# Mutations in a nanobody designed against a molluscan phosphodiesterase

Target, a molluscan phosphodiesterase (possibly a single domain): MGNGSSFEQAKTVFLEINGKEEKIIFSRHTSSRDIHELIAQAANVNKHAIITLRDRNGAHVSVSPTMPQNTSANPYKVHAKDPPAPTGKI

Starting nanobody: QVQLVESGGGLAKPGGSLRLSCVATGTIIRIYIAGWYRQAPGKDRELVAEINQRGSAYYADSVKGRFTISRDDAKNAVYLQMSDLKSEDTAVYYCNIIVNDDDDDDDGADDYWGQGTRVTVSS

A model of the two together, with the target as the first chain:
Amino acid sequence: MGNGSSFEQAKTVFLEINGKEEKIIFSRHTSSRDIHELIAQAANVNKHAIITLRDRNGAHVSVSPTMPQNTSANPYKVHAKDPPAPTGKI
Amino acid sequence: QVQLVESGGGLAKPGGSLRLSCVATGTIIRIYIAGWYRQAPGKDRELVAEINQRGSAYYADSVKGRFTISRDDAKNAVYLQMSDLKSEDTAVYYCNIIVNDDDDDDDGADDYWGQGTRVTVSS
Repeated sequence: MGNGSSFEQAKTVFLEINGKEEKIIFSRHTSSRDIHELIAQAANVNKHAIITLRDRNGAHVSVSPTMPQNTSANPYKVHAKDPPAPTGKI
Repeated sequence: QVQLVESGGGLAKPGGSLRLSCVATGTIIRIYIAGWYRQAPGKDRELVAEINQRGSAYYADSVKGRFTISRDDAKNAVYLQMSDLKSEDTAVYYCNIIVNDDDDDDDGADDYWGQGTRVTVSS
């Protein structure tokens, strides 16, 4: 990781979304809601999507600021389903 | 490469206000996290305020209600509005940003620091 010389302000989490590698970056001060929305944005789904993360062993990974940091070689696999409403009501 | 230019520091009286600016120059795809830190003489550098990619802010207890962090992604700028200044706010203030400045999958995020802007609060 090219910025490891800073204070431990930020955590990089690598994701696999539909076979494509993505990453999100947040700090210990980032709320679980914001992290969820970052994942939804990376997956190009609604911010209210149901999101499930699994590590390489298939174990569930909770979405929180304390979630384990991983590597690009071992991304968390993302399953996200965009709920049908209410974002379409304008 | 990214360079940060801080400005807006100076001398203020207790109860006064200052606005710090941090403008990033260079190739920037995305600012993930931006923040302001401060270091008073003889003390460790401490986080003052942080703003994430969602626009949510975190503040140190010592500045809550008095300082406001904001960002302007069109200008690649980060601001700290400081109000009701106190003598304990005297420090060198540093801007920190974590950015994507290269579309390389292996290393797309780099940590940059400004050189600091001095704030002095005295009667």

The target site combines a helix (Asp34, Glu37, Leu38, Gln41), strands (including Lys23, Ile25 and Phe26) and loops (including Ser6, Phe7, Ser27 and His29). In the starting design, CDR2 meets the helix and the loop carrying Ser27 and His29, CDR1 lies against target Ile25, and framework Trp113 rests on target Phe7. Residues are numbered sequentially along each chain, not by an antibody scheme.

All structures and binding outcomes here are computed, and none is measured. Each variant is made from the template, the best design so far, which is initially the starting nanobody.

## CDR2 and the neighboring loops

The N52E variant shows poorer predicted binding. Binder Asn52 forms a hydrogen bond to target Asp34, whereas the glutamate variant cannot be placed reliably on the target. Replacing a neutral hydrogen-bond donor with a longer, acidic side chain probably sets two negative charges against each other.

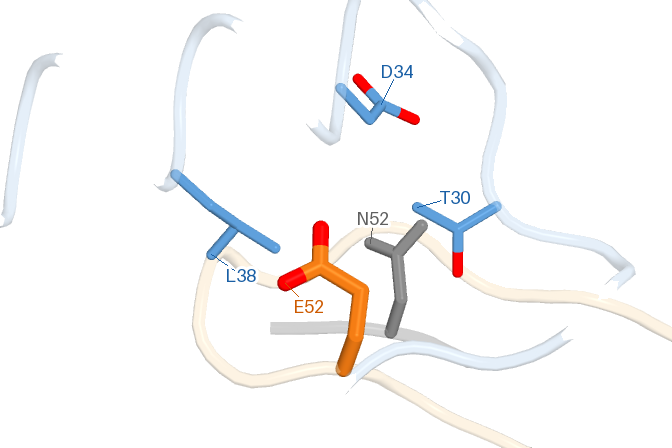
N52E is shown with target Thr30, Asp34 and Leu38, with the old side chain gray, the new one orange and target residues blue. Dashes in these pictures mark polar contacts in a single prediction; some don't hold up in repeat predictions, and the text doesn't count them.

Relative to the template, Q53F/I98H makes the nanobody a roughly equivalent binder in prediction. Binder Phe53 keeps glutamine's contact with target Leu38 and adds Asp34, while His98 in CDR3 sits against target Ala10 and Ile25, which isoleucine only grazes. The pose shifts: binder Arg30 gains a hydrogen bond to target Gln41, and binder Tyr32 gains one to the target Lys23 backbone. Tyr32 also reaches target Leu38 as binder Arg54 leaves it. The rearrangement brings no net benefit, and the template stays unchanged.

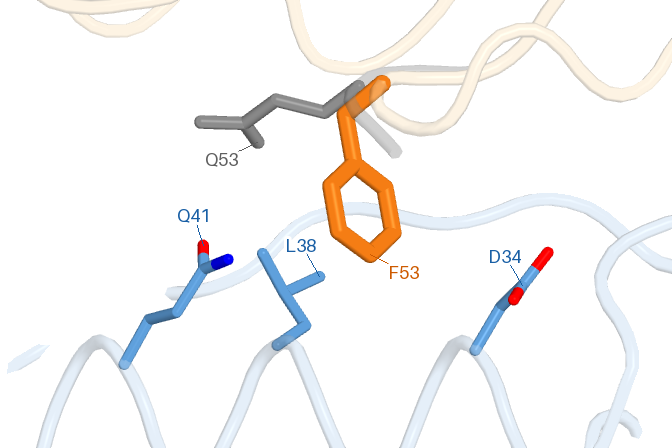
Q53F is shown with target Asp34, Leu38 and Gln41.

In the Y58M variant, predicted recognition of the target is far poorer than in the template. Binder Tyr58 lies against target His29, and with methionine no dependable binding geometry emerges. A flexible chain may be a poor substitute for a flat ring against the histidine.

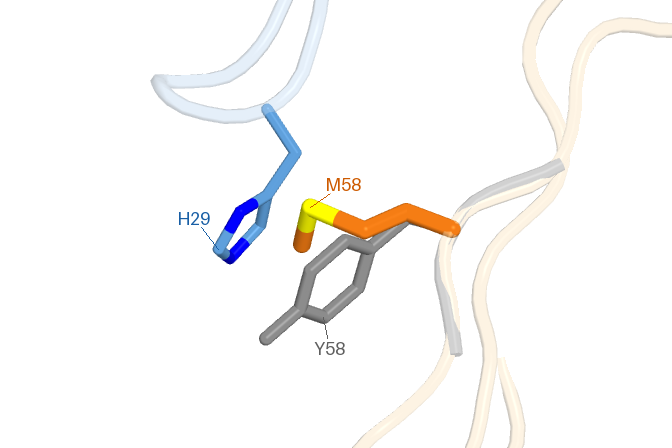
Y58M, laid onto the template's pose, is shown beside target His29.

The Q53K mutation greatly hurts modelled binding. Binder Gln53 contacts target Leu38, but the position of the lysine variant is uncertain. Since phenylalanine is tolerated here, at least alongside I98H, the likely problem is a positive charge beside the nonpolar leucine rather than size.

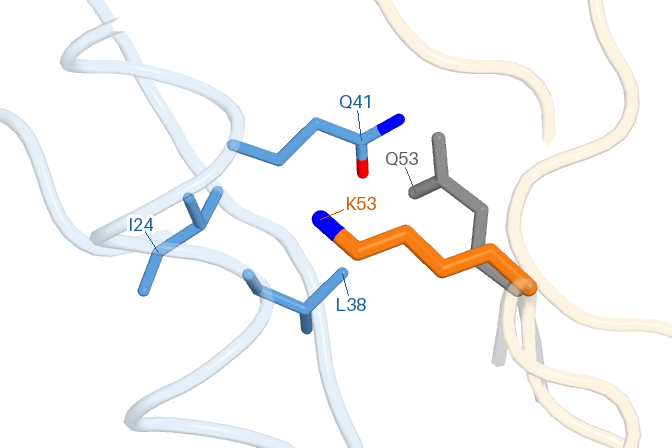
Q53K, laid onto the template's pose, is shown with target Ile24, Leu38 and Gln41.

Built from the template, the Y32R/D107Y variant is predicted to be much the weaker binder. In the template, Tyr32 of CDR1 rests on target Ile25, and Asp107 of CDR3 only brushes target Lys23. The variant yields no trustworthy complex. Exchanging an aromatic ring for a charge beside Ile25 is a plausible cause, although the effects of the two mutations cannot be separated.

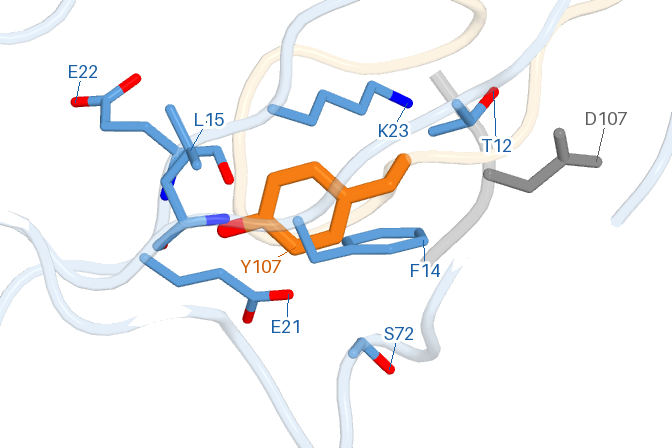
D107Y, laid onto the template's pose, is shown with target residues including Thr12, Phe14, Lys23 and Ser72.

Following E50Q, computed binding is sharply reduced. Binder Glu50 forms a hydrogen bond to target Ser27, and the glutamine variant has no well-defined placement. The two side chains are almost the same size, which suggests that the carboxylate matters, perhaps as the stronger hydrogen-bond acceptor.

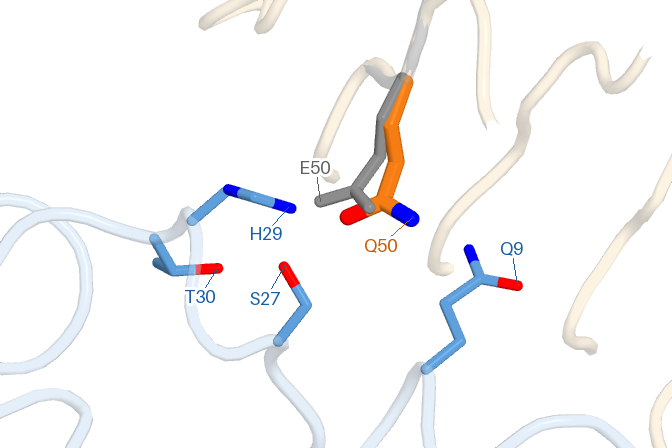
E50Q, laid onto the template's pose, is shown with target Gln9, Ser27, His29 and Thr30.

## The target's N-terminal loop, strands and helix

The D111G variant shows essentially unchanged predicted binding. Asp111 in CDR3 makes only glancing contact with target Ser6, and glycine makes no lasting contact. The side chain appears to contribute little in this template, and the mutation is not carried forward.

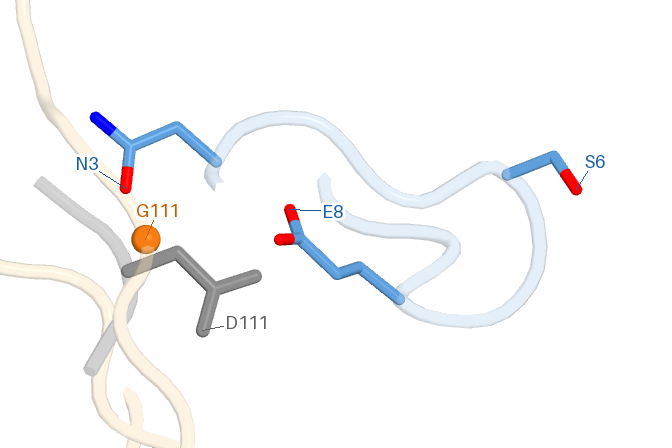
D111G is shown with target Asn3, Ser6 and Glu8.

Relative to the template, I33V is expected to make the nanobody a poorer binder. Ile33 in CDR1 fits against target Ile25, Phe26 and Ser27, while the valine variant cannot be positioned with confidence. Valine is similarly branched but one carbon smaller, so this spot probably needs to be filled closely.

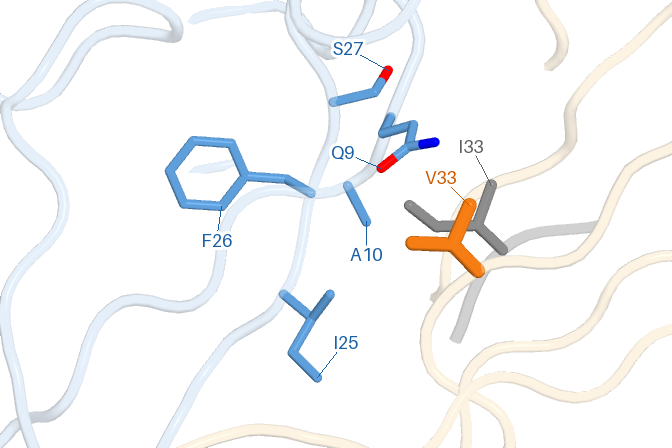
I33V is shown with target Gln9, Ala10, Ile25, Phe26 and Ser27.

In the R54H/S56H variant, modelled recognition is poorer than in the template. Binder Arg54 lies along target Asp34, Glu37 and Leu38 and forms a salt bridge with Glu37. His54 still touches Glu37 and Leu38 and forms a hydrogen bond to target Gln41, but loses the salt bridge and the Asp34 contact. Binder His56 keeps serine's hydrogen bond to Asp34 and also presses against that residue. The rings may fit the helix less well, but neither mutation can be blamed individually.

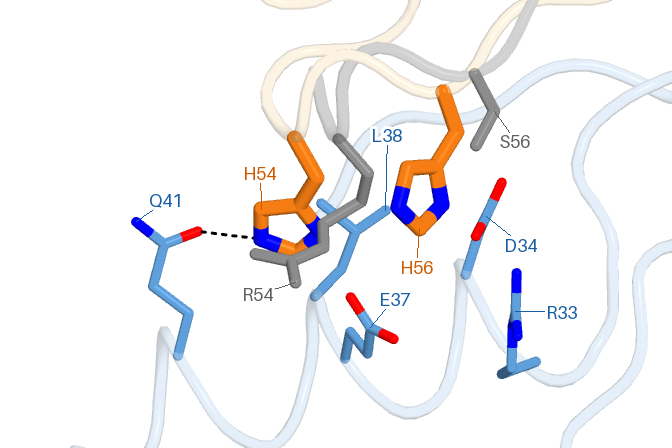
R54H/S56H is shown with target Arg33, Asp34, Glu37, Leu38 and Gln41.

The A109H mutation neither helps nor hurts predicted binding appreciably. Ala109 in CDR3 skims target Lys23 and Ile25, whereas histidine settles on Ile25 and forms a hydrogen bond to target Thr12. The cost of removing water from these polar groups may offset the new contacts. The template keeps alanine.

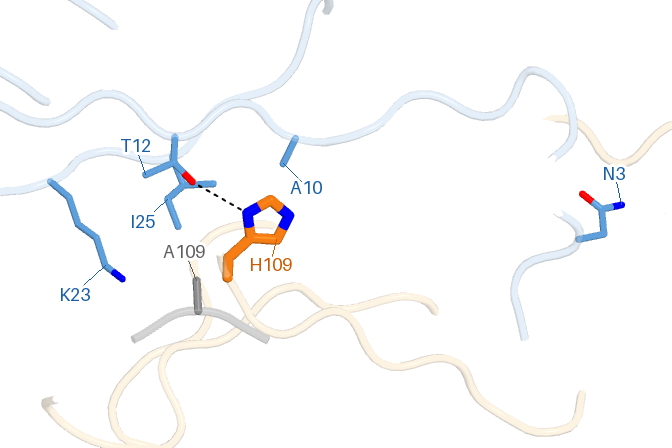
A109H is shown with target Asn3, Ala10, Thr12, Lys23 and Ile25.

## CDR2 at the helix and adjoining loop

The R54D variant, made from the same template, is computed to be a far weaker binder. In place of binder Arg54's contacts along the helix, the prediction gives no reliable interface. Aspartate offers little nonpolar surface to target Leu38 and is probably repelled by target Asp34 and Glu37.

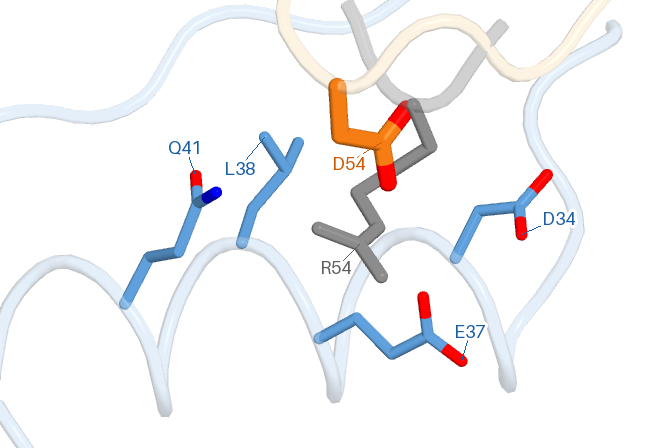
R54D is shown with target Asp34, Glu37, Leu38 and Gln41.

Following Y58R, predicted binding is greatly reduced. The tyrosine ring that meets target His29 is removed, and the binding mode becomes uncertain. Neither neutral methionine nor charged arginine substitutes at binder position 58, which points to a need for the ring itself.

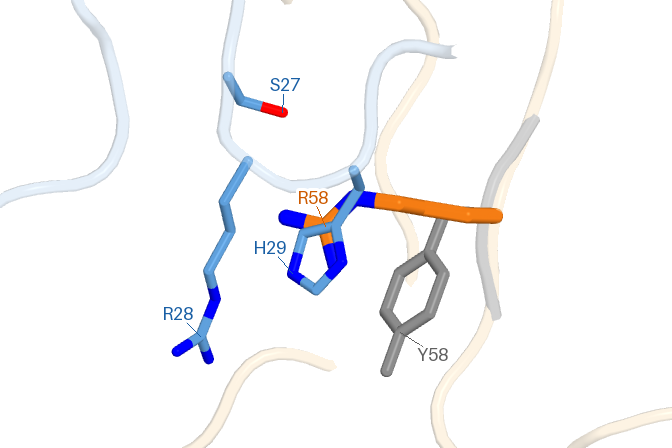
Y58R, laid onto the template's pose, is shown with target Ser27, Arg28 and His29.

## CDR3 and CDR2

The N96P variant shows better predicted binding and becomes the template. Asn96, at the base of CDR3, has no persistent target contact, whereas proline rests on target Phe7. Binder Ile33, Glu50 and Ile98 also come into contact with Phe7, although Ile33 loses target Ser27. Proline appears to complete a largely nonpolar seat for the phenyl ring, and may also stiffen the loop's base.

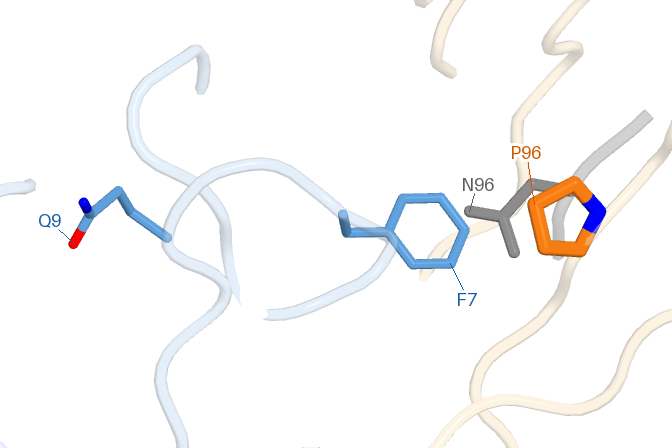
N96P is shown with target Phe7 and Gln9.

Relative to the N96P template, D103L gives an equivalent binder in the model. Neither aspartate nor leucine at this CDR3 position stays in touch with the target, so the added hydrophobic surface seemingly has no partner. A hydrogen bond appears between binder Asp111 and the target Ser6 backbone without evident benefit, and the mutation is not retained.

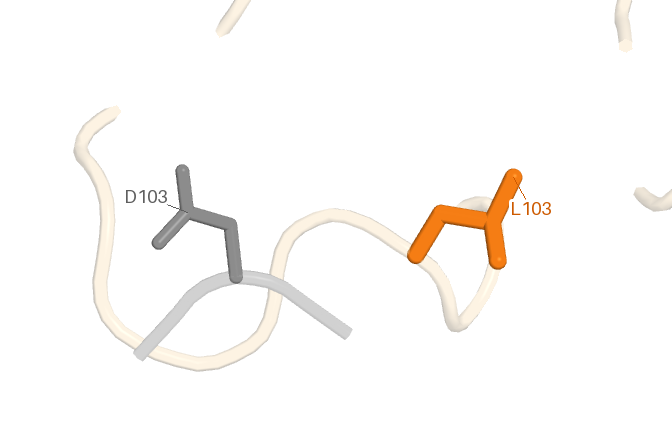
D103L is shown with the template laid onto the variant's pose and no target residue close enough to be drawn.

In the A57P/N100D variant, predicted recognition is improved over the template, and both mutations are carried forward. Position 57 in CDR2 has no sustained target contact before or after. Asn100 in CDR3 lightly touches target Lys23, and aspartate holds no stable contact. The contacts do not explain the gain. A stiffer CDR2 or longer-range attraction to Lys23 is conceivable, but neither mutation is tested alone.

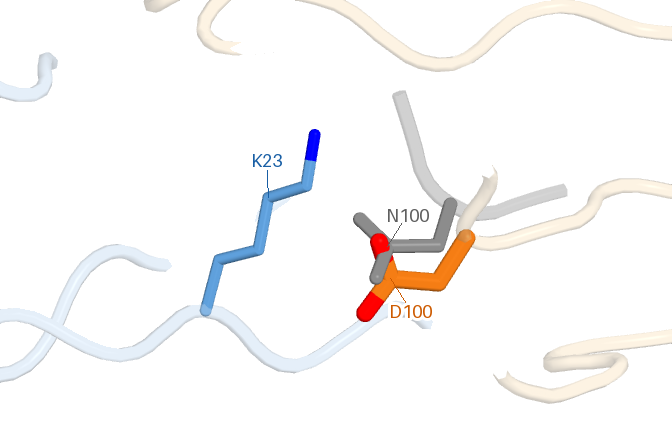
N100D is shown with target Lys23.

The R54L mutation helps predicted binding and joins the template. Binder Leu54 keeps arginine's packing against target Asp34, Glu37 and Leu38, while giving up the Glu37 salt bridge and a hydrogen bond that arginine makes to target Gln41 in the preceding template. Elsewhere, binder Asp111 comes to rest on target Ser6, and framework Tyr37 loses its packing and backbone hydrogen bond to that residue. Taken with the histidine and aspartate variants, this suggests that position 54 mainly supplies aliphatic surface to the helix, and that the salt bridge is dispensable in this background.

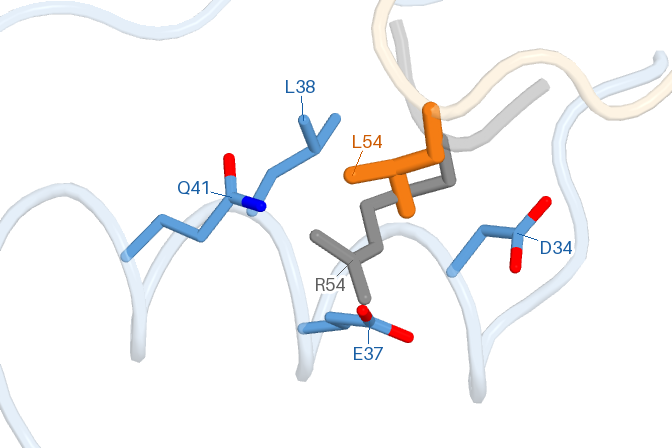
R54L is shown with target Asp34, Glu37, Leu38 and Gln41.

## The whole interface

The best design overall carries R54L/A57P/N96P/N100D. It is predicted to bind far better than the starting nanobody, and its interface is modelled with confidence.

Final nanobody: QVQLVESGGGLAKPGGSLRLSCVATGTIIRIYIAGWYRQAPGKDRELVAEINQLGSPYYADSVKGRFTISRDDAKNAVYLQMSDLKSEDTAVYYCPIIVDDDDDDDDGADDYWGQGTRVTVSS

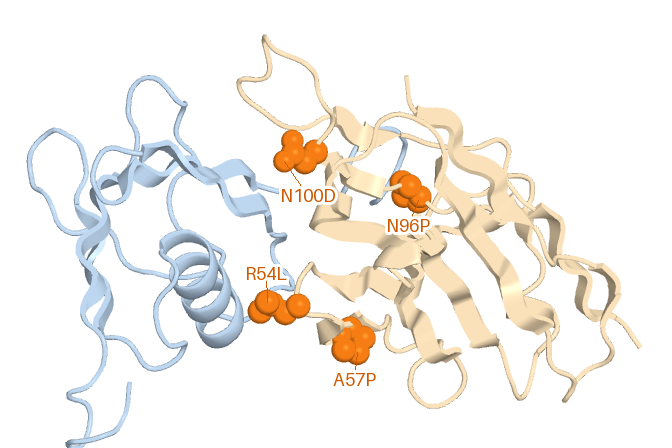
The final complex is shown with the target pale blue, the binder pale orange and the side chains that differ from the start as orange spheres.

The predictions favor a binder that covers the target's nonpolar side chains closely. Target Phe7 is met by binder Pro96, Ile33, Tyr37 and Ile98, target Ile25 by binder Tyr32, Ile33 and Ile98, and target Leu38 by binder Gln53 and Leu54. Around these patches, they favor a carboxylate at binder position 50 for target Ser27, compact neutral hydrogen-bond donors at 52 and 56 for target Asp34, and tyrosine at 58 for target His29. Binder Pro57 and Asp100 are favored as a pair, for unclear reasons.

They disfavor acidic residues at binder positions 52 and 54, which face the acidic helix, as well as lysine at 53, a shorter side chain at 33, an amide at 50 and loss of the ring at 58. The substitutions tried at CDR3 positions 103, 109 and 111 make little predicted difference. Overall, the predictions favor preserving the CDR2 hydrogen bonds to Ser27 and Asp34 while fitting nonpolar side chains against Phe7 and the helix.